Client: Which surface of the target does the binder cover?

Consultant: A mostly helical patch, plus an adjoining loop, on 3-hydroxybutyryl-CoA dehydrogenase from Geobacillus, whose sequence here may be one domain. All structures and binding outcomes are computer predictions, not measurements.

Client: The target sequence is: MAETIAVIGAGVMGSGIAQTAAMAGKTVHFYDVSETALQNGLASVEKSLRRFVKAGQLSEQEAEAALGRIRPATGSARRSFCASSLKPGI

The starting binder, a nanobody, is: QVQLQESGGGLVEAGGSLRLSCLGSGLFSTISRMGWFRQAPGKEREFVASIRLSFRTANYADSVKGRFTISRDNAKNTVYLQMSSLKPEDTAVYYCAGTSLSGRPVWGQGTQVTVSS

Predicted complex (target, then binder):
Amino acid sequence: MAETIAVIGAGVMGSGIAQTAAMAGKTVHFYDVSETALQNGLASVEKSLRRFVKAGQLSEQEAEAALGRIRPATGSARRSFCASSLKPGI
Amino acid sequence: QVQLQESGGGLVEAGGSLRLSCLGSGLFSTISRMGWFRQAPGKEREFVASIRLSFRTANYADSVKGRFTISRDNAKNTVYLQMSSLKPEDTAVYYCAGTSLSGRPVWGQGTQVTVSS
Repeated sequence: MAETIAVIGAGVMGSGIAQTAAMAGKTVHFYDVSETALQNGLASVEKSLRRFVKAGQLSEQEAEAALGRIRPATGSARRSFCASSLKPGI
Repeated sequence: QVQLQESGGGLVEAGGSLRLSCLGSGLFSTISRMGWFRQAPGKEREFVASIRLSFRTANYADSVKGRFTISRDNAKNTVYLQMSSLKPEDTAVYYCAGTSLSGRPVWGQGTQVTVSS
């Protein structure tokens, strides 16, 4: 069963930690009080994963799986949409 | 602000093919995943297919796997749904949708697909 971790803060360090854990197969609850900071942090992770794909270090499927393991939340109890929110049940 | 416009719907015979297009405009760079949903009269809107724009990884509803293909055009803000081996059960209004990485959706107005037997 894959491990789950929490990352508090979507700045440069937090986004890097989230990416590394997700690439290692961990589910990451990725928190920030700012929706904008979360969006920016996730965008930087997506860009970094795309570079890994272009360099041949990840497949497209591996990058999608890694990104999907990152579950963003703003620190409220409100449910967040996942990166695959265009699927039933999101 | 992002706006999505579907096109390509119409009437087609069972066994036929049709290609839907979804053109995005506005702040399209904020959209990470796009997809298609459909709604038949008296039924709930259901997921059809989606694609991650940057990775091109696709997901499909079981009912359309092997018959429908989602793709994107990098040169245009456009996503396509190629529908093949169409059945009367595929008759619905098809909606394009897009989401940011934080999961905020935007919807198009819909395009009618009618599959006659």

Numbering runs sequentially along each chain, without an antibody scheme. What happens with arginine in place of Thr99 and valine in place of Ser102, both in the binder's CDR3?

Consultant: Thr99 rests on target Leu86, and Ser102 hydrogen-bonds to target Glu35 and Gln39. The pair is predicted to be tolerated, so the start remains the running best. The nanobody docks differently, however, with Arg99 against target Ile90 and Val102 against target Arg50, Val53, Lys54 and Glu60, which says little about either mutation in the original pose.

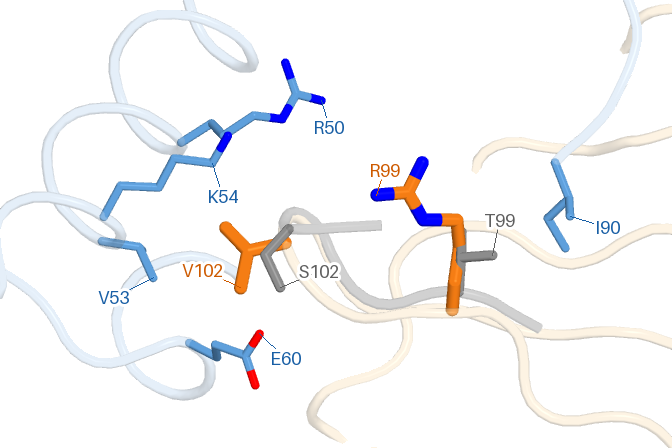
Arg99 and Val102 (orange) and the old side chains (gray, laid onto the new pose), with target Arg50, Val53, Lys54, Glu60 and Ile90 (blue). In every panel, a dashed line is a polar contact in that particular model; only those that persist from model to model count as bonds in the text.

Client: What about tryptophan in place of Asn59 in CDR2, with glutamine in place of Gly103 in CDR3?

Consultant: Asn59 only grazes target Lys87, and Gly103 brushes target Phe81, Cys82 and Ser85. This mutant is predicted to be damaging and is dropped. No reliable pose emerges. Either larger side chain might crowd the target's loop.

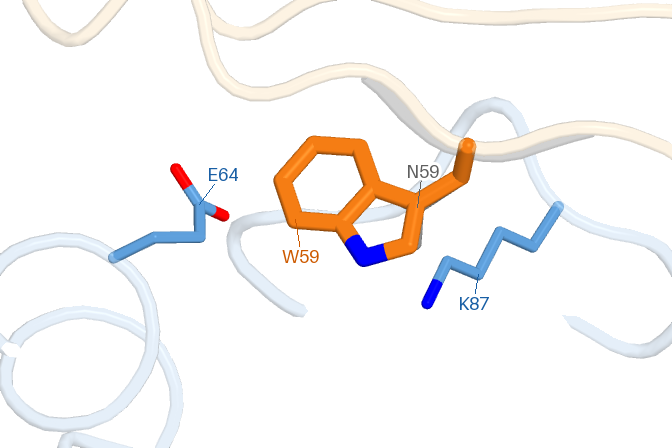
Tryptophan in place of Asn59, laid onto the earlier pose, with target Glu64 and Lys87.

Client: And arginine in place of Thr99 alone?

Consultant: From the same starting contact with target Leu86, the mutation is predicted to be tolerated, leaving the running best unchanged. Arginine also lies against Leu86, probably using its hydrocarbon stem, while binder Leu101 loses target Ala43. The charge finds no partner.

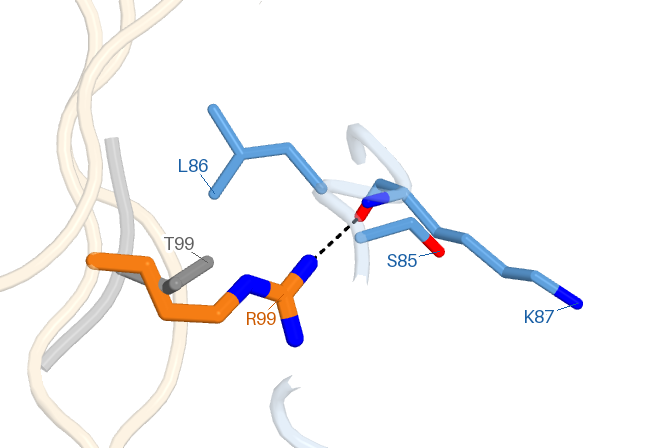
Arginine in place of Thr99, with target Ser85, Leu86 and Lys87.

Client: And valine in place of Ser102 alone?

Consultant: That gives up serine's hydrogen bonds to target Glu35 and Gln39. It is predicted to be strongly advantageous and becomes the running best. Valine nestles against target Glu35, Leu38 and Gln39. Binder Leu101 gains a backbone hydrogen bond to Gln39 and binder Arg104 packs against Glu35, although binder Ser32 and Phe55 lose contact with target Glu46. Covering the carbon-rich parts of these side chains probably pays more than hydrogen bonds that water could equally supply.

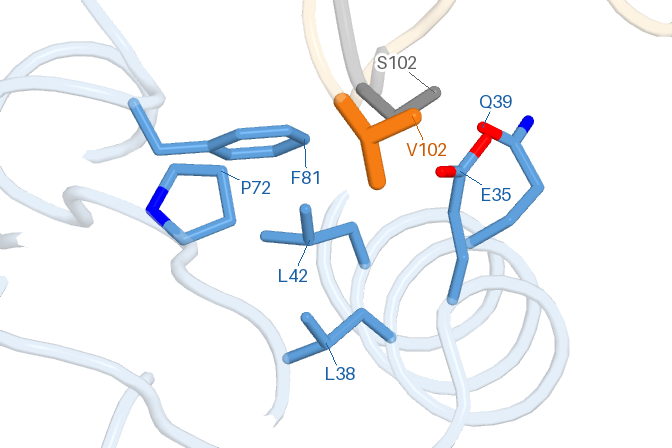
Valine in place of Ser102, with target Glu35, Leu38, Gln39 and Leu42.

Client: How about leucine in place of Thr30 in CDR1, with tryptophan in place of Phe55 in CDR2?

Consultant: Thr30 scarcely reaches target Gln39, whereas Phe55 sits among target Leu49, Arg50, Ala63, Glu64 and Leu67. Together the mutations are predicted to be severely damaging, so neither is kept. Without a dependable pose, no contacts explain the loss or single out either mutation.

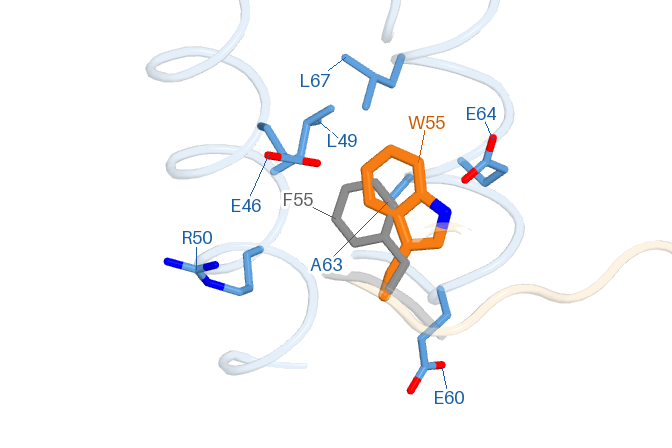
Tryptophan in place of Phe55, laid onto the earlier pose, with target Leu49, Arg50, Ala63, Glu64 and Leu67.

Client: What of valine in place of Thr57 in CDR2, with asparagine in place of Ser100 in CDR3?

Consultant: Thr57 lies against target Glu60 and Glu64, hydrogen-bonding to the latter, and Ser100 just skims target Gln39. The combination is predicted to be advantageous, and both mutations enter the running best. Val57 covers target Glu60, Gln61 and Glu64, binder Asn100 and Leu101 both pack against Gln39, and binder Arg56 gains a salt bridge to Glu60. Closer packing on both helices may be the reason, though the credit cannot be divided.

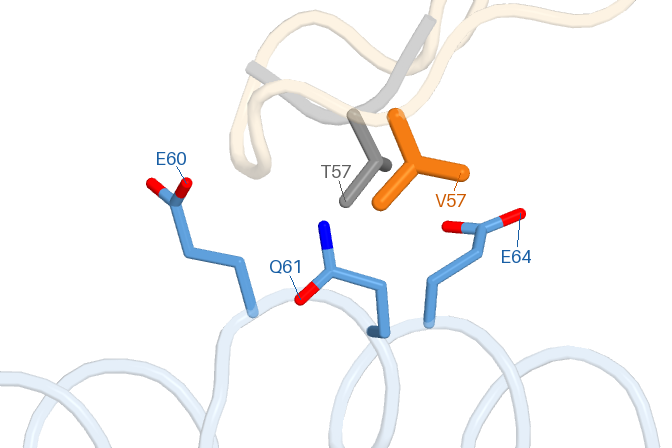
Valine in place of Thr57, with target Glu60, Gln61 and Glu64.

Client: How does arginine in place of Thr99 fare in this background?

Consultant: Thr99 still leans on target Leu86. Here the mutation is predicted to be damaging, and threonine stays. Arginine keeps that contact, but binder Arg33 loses Leu86 and binder Arg56 loses its salt bridge to target Glu60. The long side chain may disturb its surroundings, at a cost that depends on the rest of the binder.

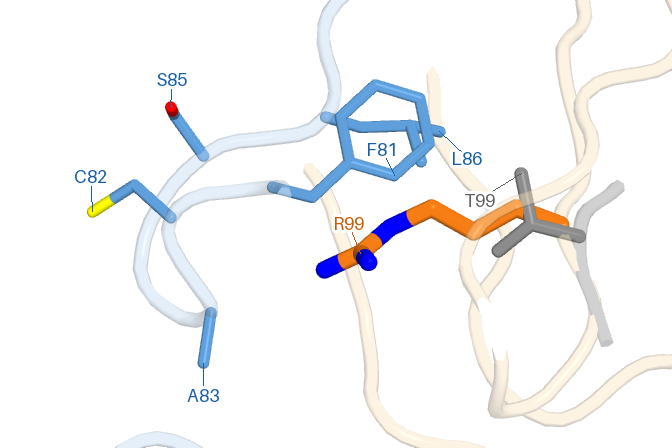
Arginine in place of Thr99, with target Phe81, Ser85 and Leu86.

Client: Suppose we have methionine in place of Phe55 and aspartate in place of Asn100?

Consultant: Phe55 contacts target Leu49, Arg50, Ala63 and Glu64, and Asn100 contacts target Gln39. The mutant is predicted to be heavily damaging and is set aside. Methionine reaches only Arg50 and Ala63. Aspartate hydrogen-bonds to Gln39 but brings its negative charge near target Glu35, and binder Leu101 loses its hold on target Gln39 and Glu46. Thinner packing and charge repulsion could both contribute.

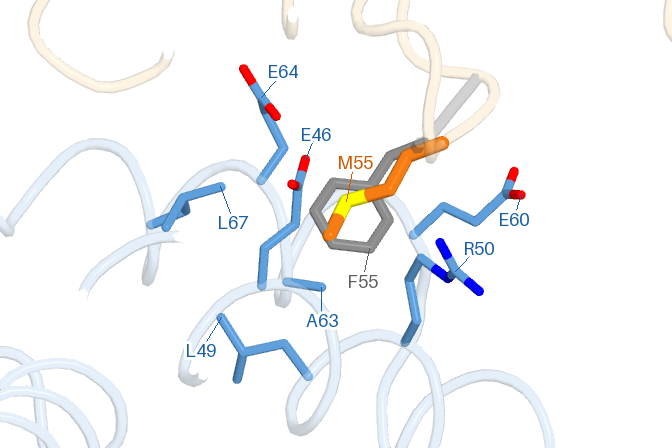
Methionine in place of Phe55, with target Leu49, Arg50, Ala63 and Glu64.

Client: And phenylalanine in place of Leu101 with alanine in place of Gly103, both in CDR3?

Consultant: Leu101 packs among target Gln39, Leu42, Ala43, Glu46 and Leu67, with a backbone hydrogen bond to Gln39. Gly103 has no steady partner. These mutations are predicted to be damaging, so the running best stands. Phenylalanine keeps all those contacts except the packing on Gln39, and alanine makes no lasting contact. Binder Phe47 gains target Pro88, but binder Arg56 loses its salt bridge to target Glu60 and binder Arg104 its packing on target Glu35. Extra bulk at either position may unsettle the fit.

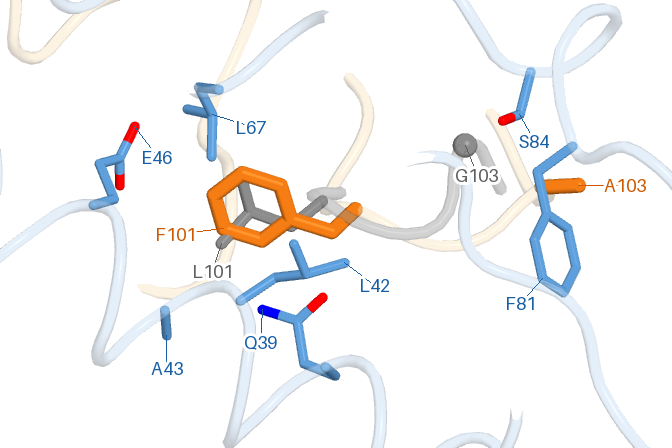
Phenylalanine in place of Leu101 and alanine in place of Gly103, with target Gln39, Leu42, Ala43, Glu46 and Leu67.

Client: What about tryptophan in place of Phe55, asparagine in place of Arg56 and valine in place of Ala97?

Consultant: Phe55 occupies its site around target Leu49 and Ala63, Arg56 beside it forms a salt bridge with target Glu60, and Ala97 in CDR3 hardly meets target Leu86. The trio is predicted to be advantageous and becomes the running best. In a shifted pose, tryptophan spans target Glu46, Leu49, Arg50, Glu60, Ala63, Glu64 and Leu67, and hydrogen-bonds to Glu64. Asn56 makes a backbone hydrogen bond with Glu60, and binder Arg52 gains a salt bridge to Glu46. Binder Val97 and Thr99 settle on target Phe81, Thr99 leaving Leu86.

A broad ring with a hydrogen-bond donor plausibly suits this greasy site with its acidic rim. But tryptophan was also in a damaging mutant, so its company seems to matter, and it cannot take sole credit.

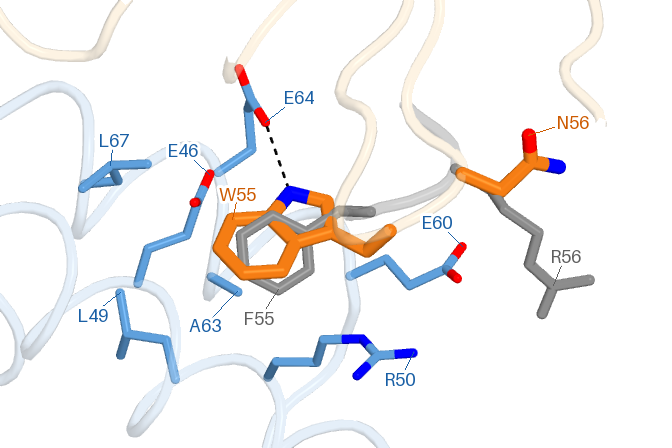
Tryptophan in place of Phe55 and asparagine in place of Arg56, with target Glu46, Leu49, Arg50, Glu60 and Glu64.

Client: And leucine in place of Thr30, alanine in place of Val97 and arginine in place of Thr99?

Consultant: Thr30 is at the fringe of target Gln39, while Val97 and Thr99 share target Phe81. The prediction is that this set is damaging, and it is discarded. The pose moves: Leu30 meets Gln39, Ala97 has no stable contact, Arg99 lies on target Leu86, and binder Phe47 reaches target Gly89. The new contacts may not repay the packing lost at Phe81.

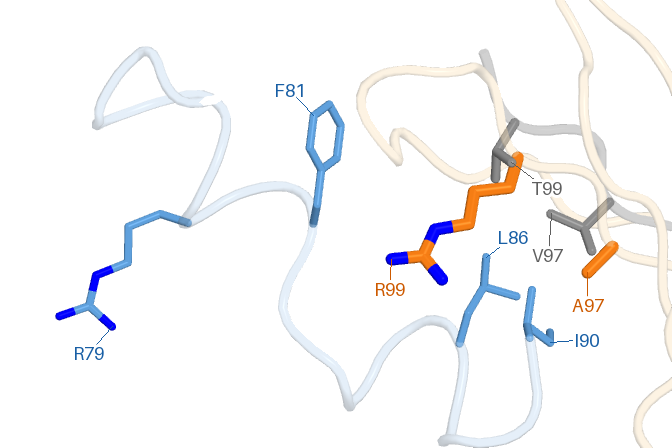
Alanine in place of Val97 and arginine in place of Thr99, with target Phe81 and Leu86.

Client: What does lysine in place of Arg52, in CDR2, do?

Consultant: Arg52 forms salt bridges with target Glu46 and Glu64 and packs against Glu64 and Leu67. Although it preserves the charge, lysine is predicted to be severely damaging, and arginine stays. No trustworthy pose is found. Arginine's wide, flat tip can probably engage both glutamates in a way that lysine's single amino group cannot.

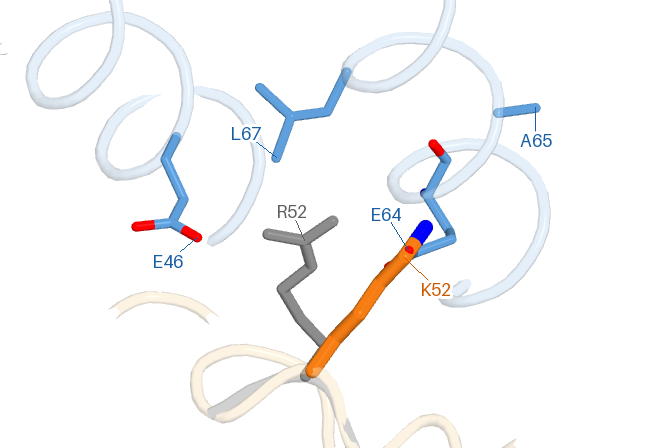
Lysine in place of Arg52, laid onto the earlier pose, with target Glu46, Glu64 and Leu67.

Client: And lysine in place of Ser32, in CDR1?

Consultant: Ser32 now only brushes target Glu46. This mutation is predicted to be very damaging and is not kept. Lysine gets no better grip on Glu46, and as the pose shifts, binder Arg52 loses its salt bridge to that glutamate, binder Ser54 its packing there, and binder Val97 its contact with target Phe81. A long, positive side chain seems to disturb the partners Glu46 already has.

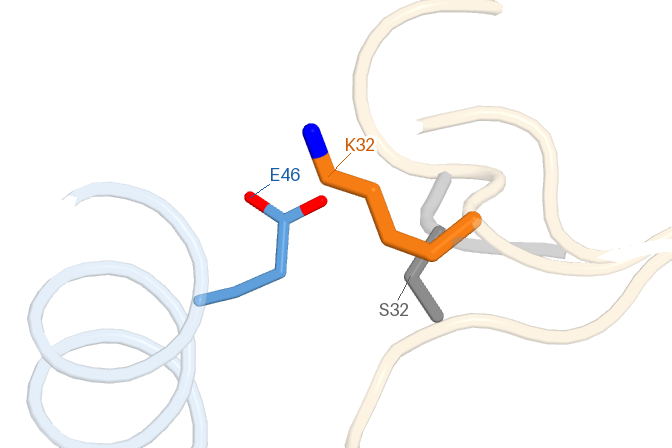
Lysine in place of Ser32, with target Glu46.

Client: How about leucine in place of Thr30 by itself?

Consultant: Thr30 makes only glancing contact with target Gln39. Leucine is predicted to be tolerated, without displacing the running best, and its contact is just as faint. The pose shifts, with binder Val97 and Thr99 leaving target Phe81 while binder Arg33 packs against target Ile90 and hydrogen-bonds to the backbone of target Gly89. One hold on this loop can apparently replace another.

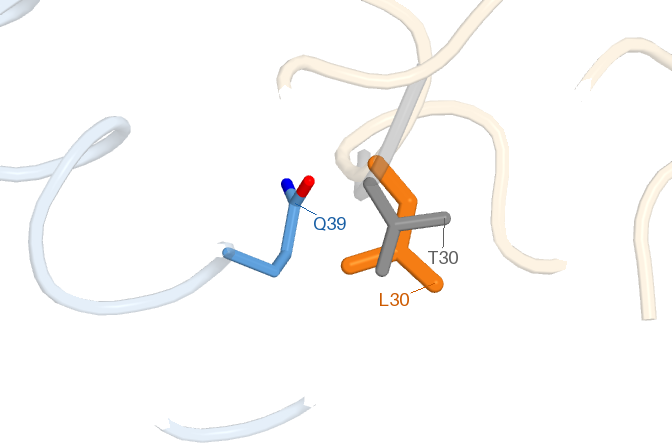
Leucine in place of Thr30, with target Gln39.

Client: And leucine in place of Thr30, arginine in place of Thr99 and glutamate in place of Pro105?

Consultant: Thr30 skims target Gln39, Thr99 rests on target Phe81, and Pro105 in CDR3 lies against target Arg79. All three together are predicted to be tolerated, so nothing is carried forward. In a shifted pose, Leu30 makes a backbone hydrogen bond with Gln39. Arg99 packs against target Ile90 and hydrogen-bonds to its backbone, while Glu105 only grazes it. Binder Ser50 and Val97 also gather on Ile90, which may offset the loss of Phe81.

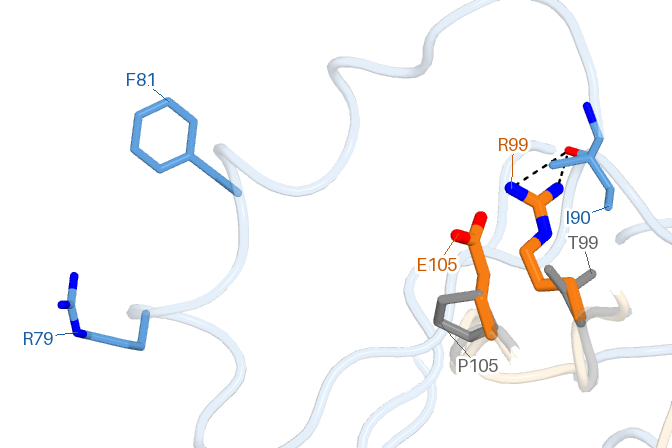
Arginine in place of Thr99 and glutamate in place of Pro105, with target Arg79, Phe81 and Ile90.

Client: What about valine in place of Trp55, asparagine in place of Leu101 and tyrosine in place of Val102?

Consultant: Trp55 fills its broad site between the helices, Leu101 covers target Leu42, Ala43, Glu46 and Leu67, and Val102 contacts target Glu35, Leu38, Gln39 and Pro72. Changing all three is predicted to be severely damaging, and the running best holds. The mutant has no convincing pose. Shrinking one hydrophobic anchor, making another polar and enlarging the third could each be responsible.

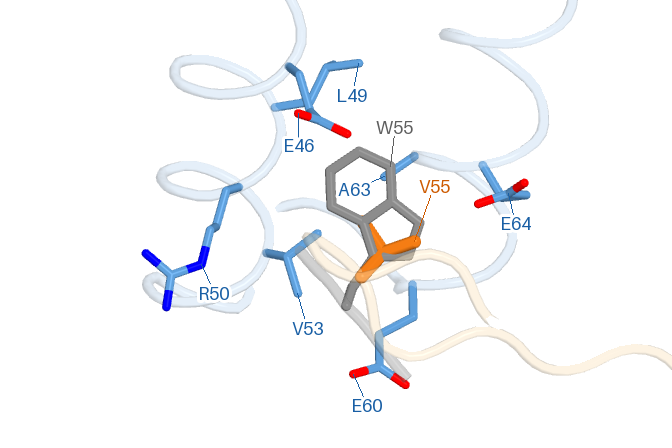
Valine in place of Trp55, laid onto the earlier pose, with target Glu46, Leu49, Arg50, Ala63 and Glu64.

Client: And glycine in place of Ser50 in CDR2, with isoleucine in place of Gly103?

Consultant: Ser50 has no consistent target contact, and Gly103 just reaches target Arg79. The pair is predicted to be highly damaging and is rejected. No reliable pose appears, so contacts offer no explanation. Glycine may loosen CDR2, or isoleucine may prevent a bend that CDR3 needs.

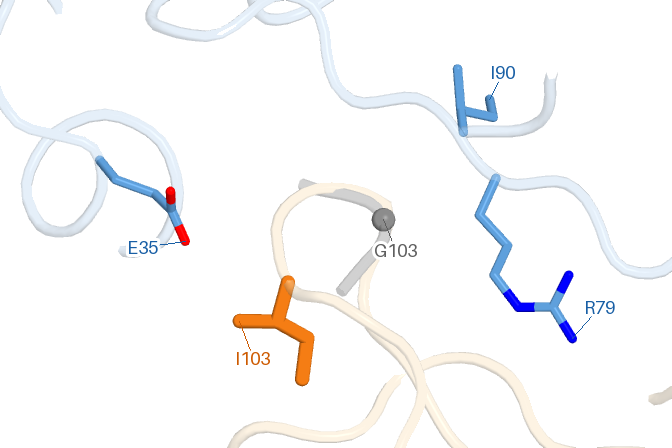
Isoleucine in place of Gly103, laid onto the earlier pose, with target Glu35, Arg79 and Ile90.

Client: Which design is best overall?

Consultant: The one carrying Trp55, Asn56, Val57, Val97, Asn100 and Val102. It is predicted to bind far better than the start, with a confidently modelled interface. Its sequence is: QVQLQESGGGLVEAGGSLRLSCLGSGLFSTISRMGWFRQAPGKEREFVASIRLSWNVANYADSVKGRFTISRDNAKNTVYLQMSSLKPEDTAVYYCVGTNLVGRPVWGQGTQVTVSS

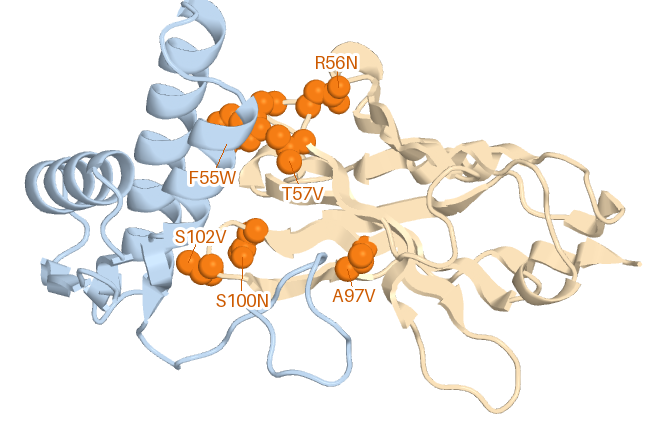
The final complex, with the target pale blue, the binder pale orange and the side chains that differ from the start as orange spheres.

Client: So what does this target want from a binder?

Consultant: The predictions favor hydrophobic anchors on the helices. These are a large aromatic at binder position 55, by target Leu49, Ala63 and Leu67; leucine at 101, over target Leu42 and Ala43; and valine at 102, against target Leu38, the clearest single gain. They also favor arginine at binder position 52, between target Glu46 and Glu64, and the final model has binder Arg33 and Arg104 pairing with target Glu64 and Glu35 respectively. Binder Asn56, Val57, Val97 and Asn100 fit well, though each arrives with other mutations. Contacts with the loop around target Phe81 look more interchangeable.

The predictions argue against lysine at binder positions 32 and 52, and arginine at 99 never brings a gain. With less certainty, since these changes never appear alone, they also disfavor a smaller side chain at 55, a negative charge at 100 near target Glu35, and anything larger than glycine at 103.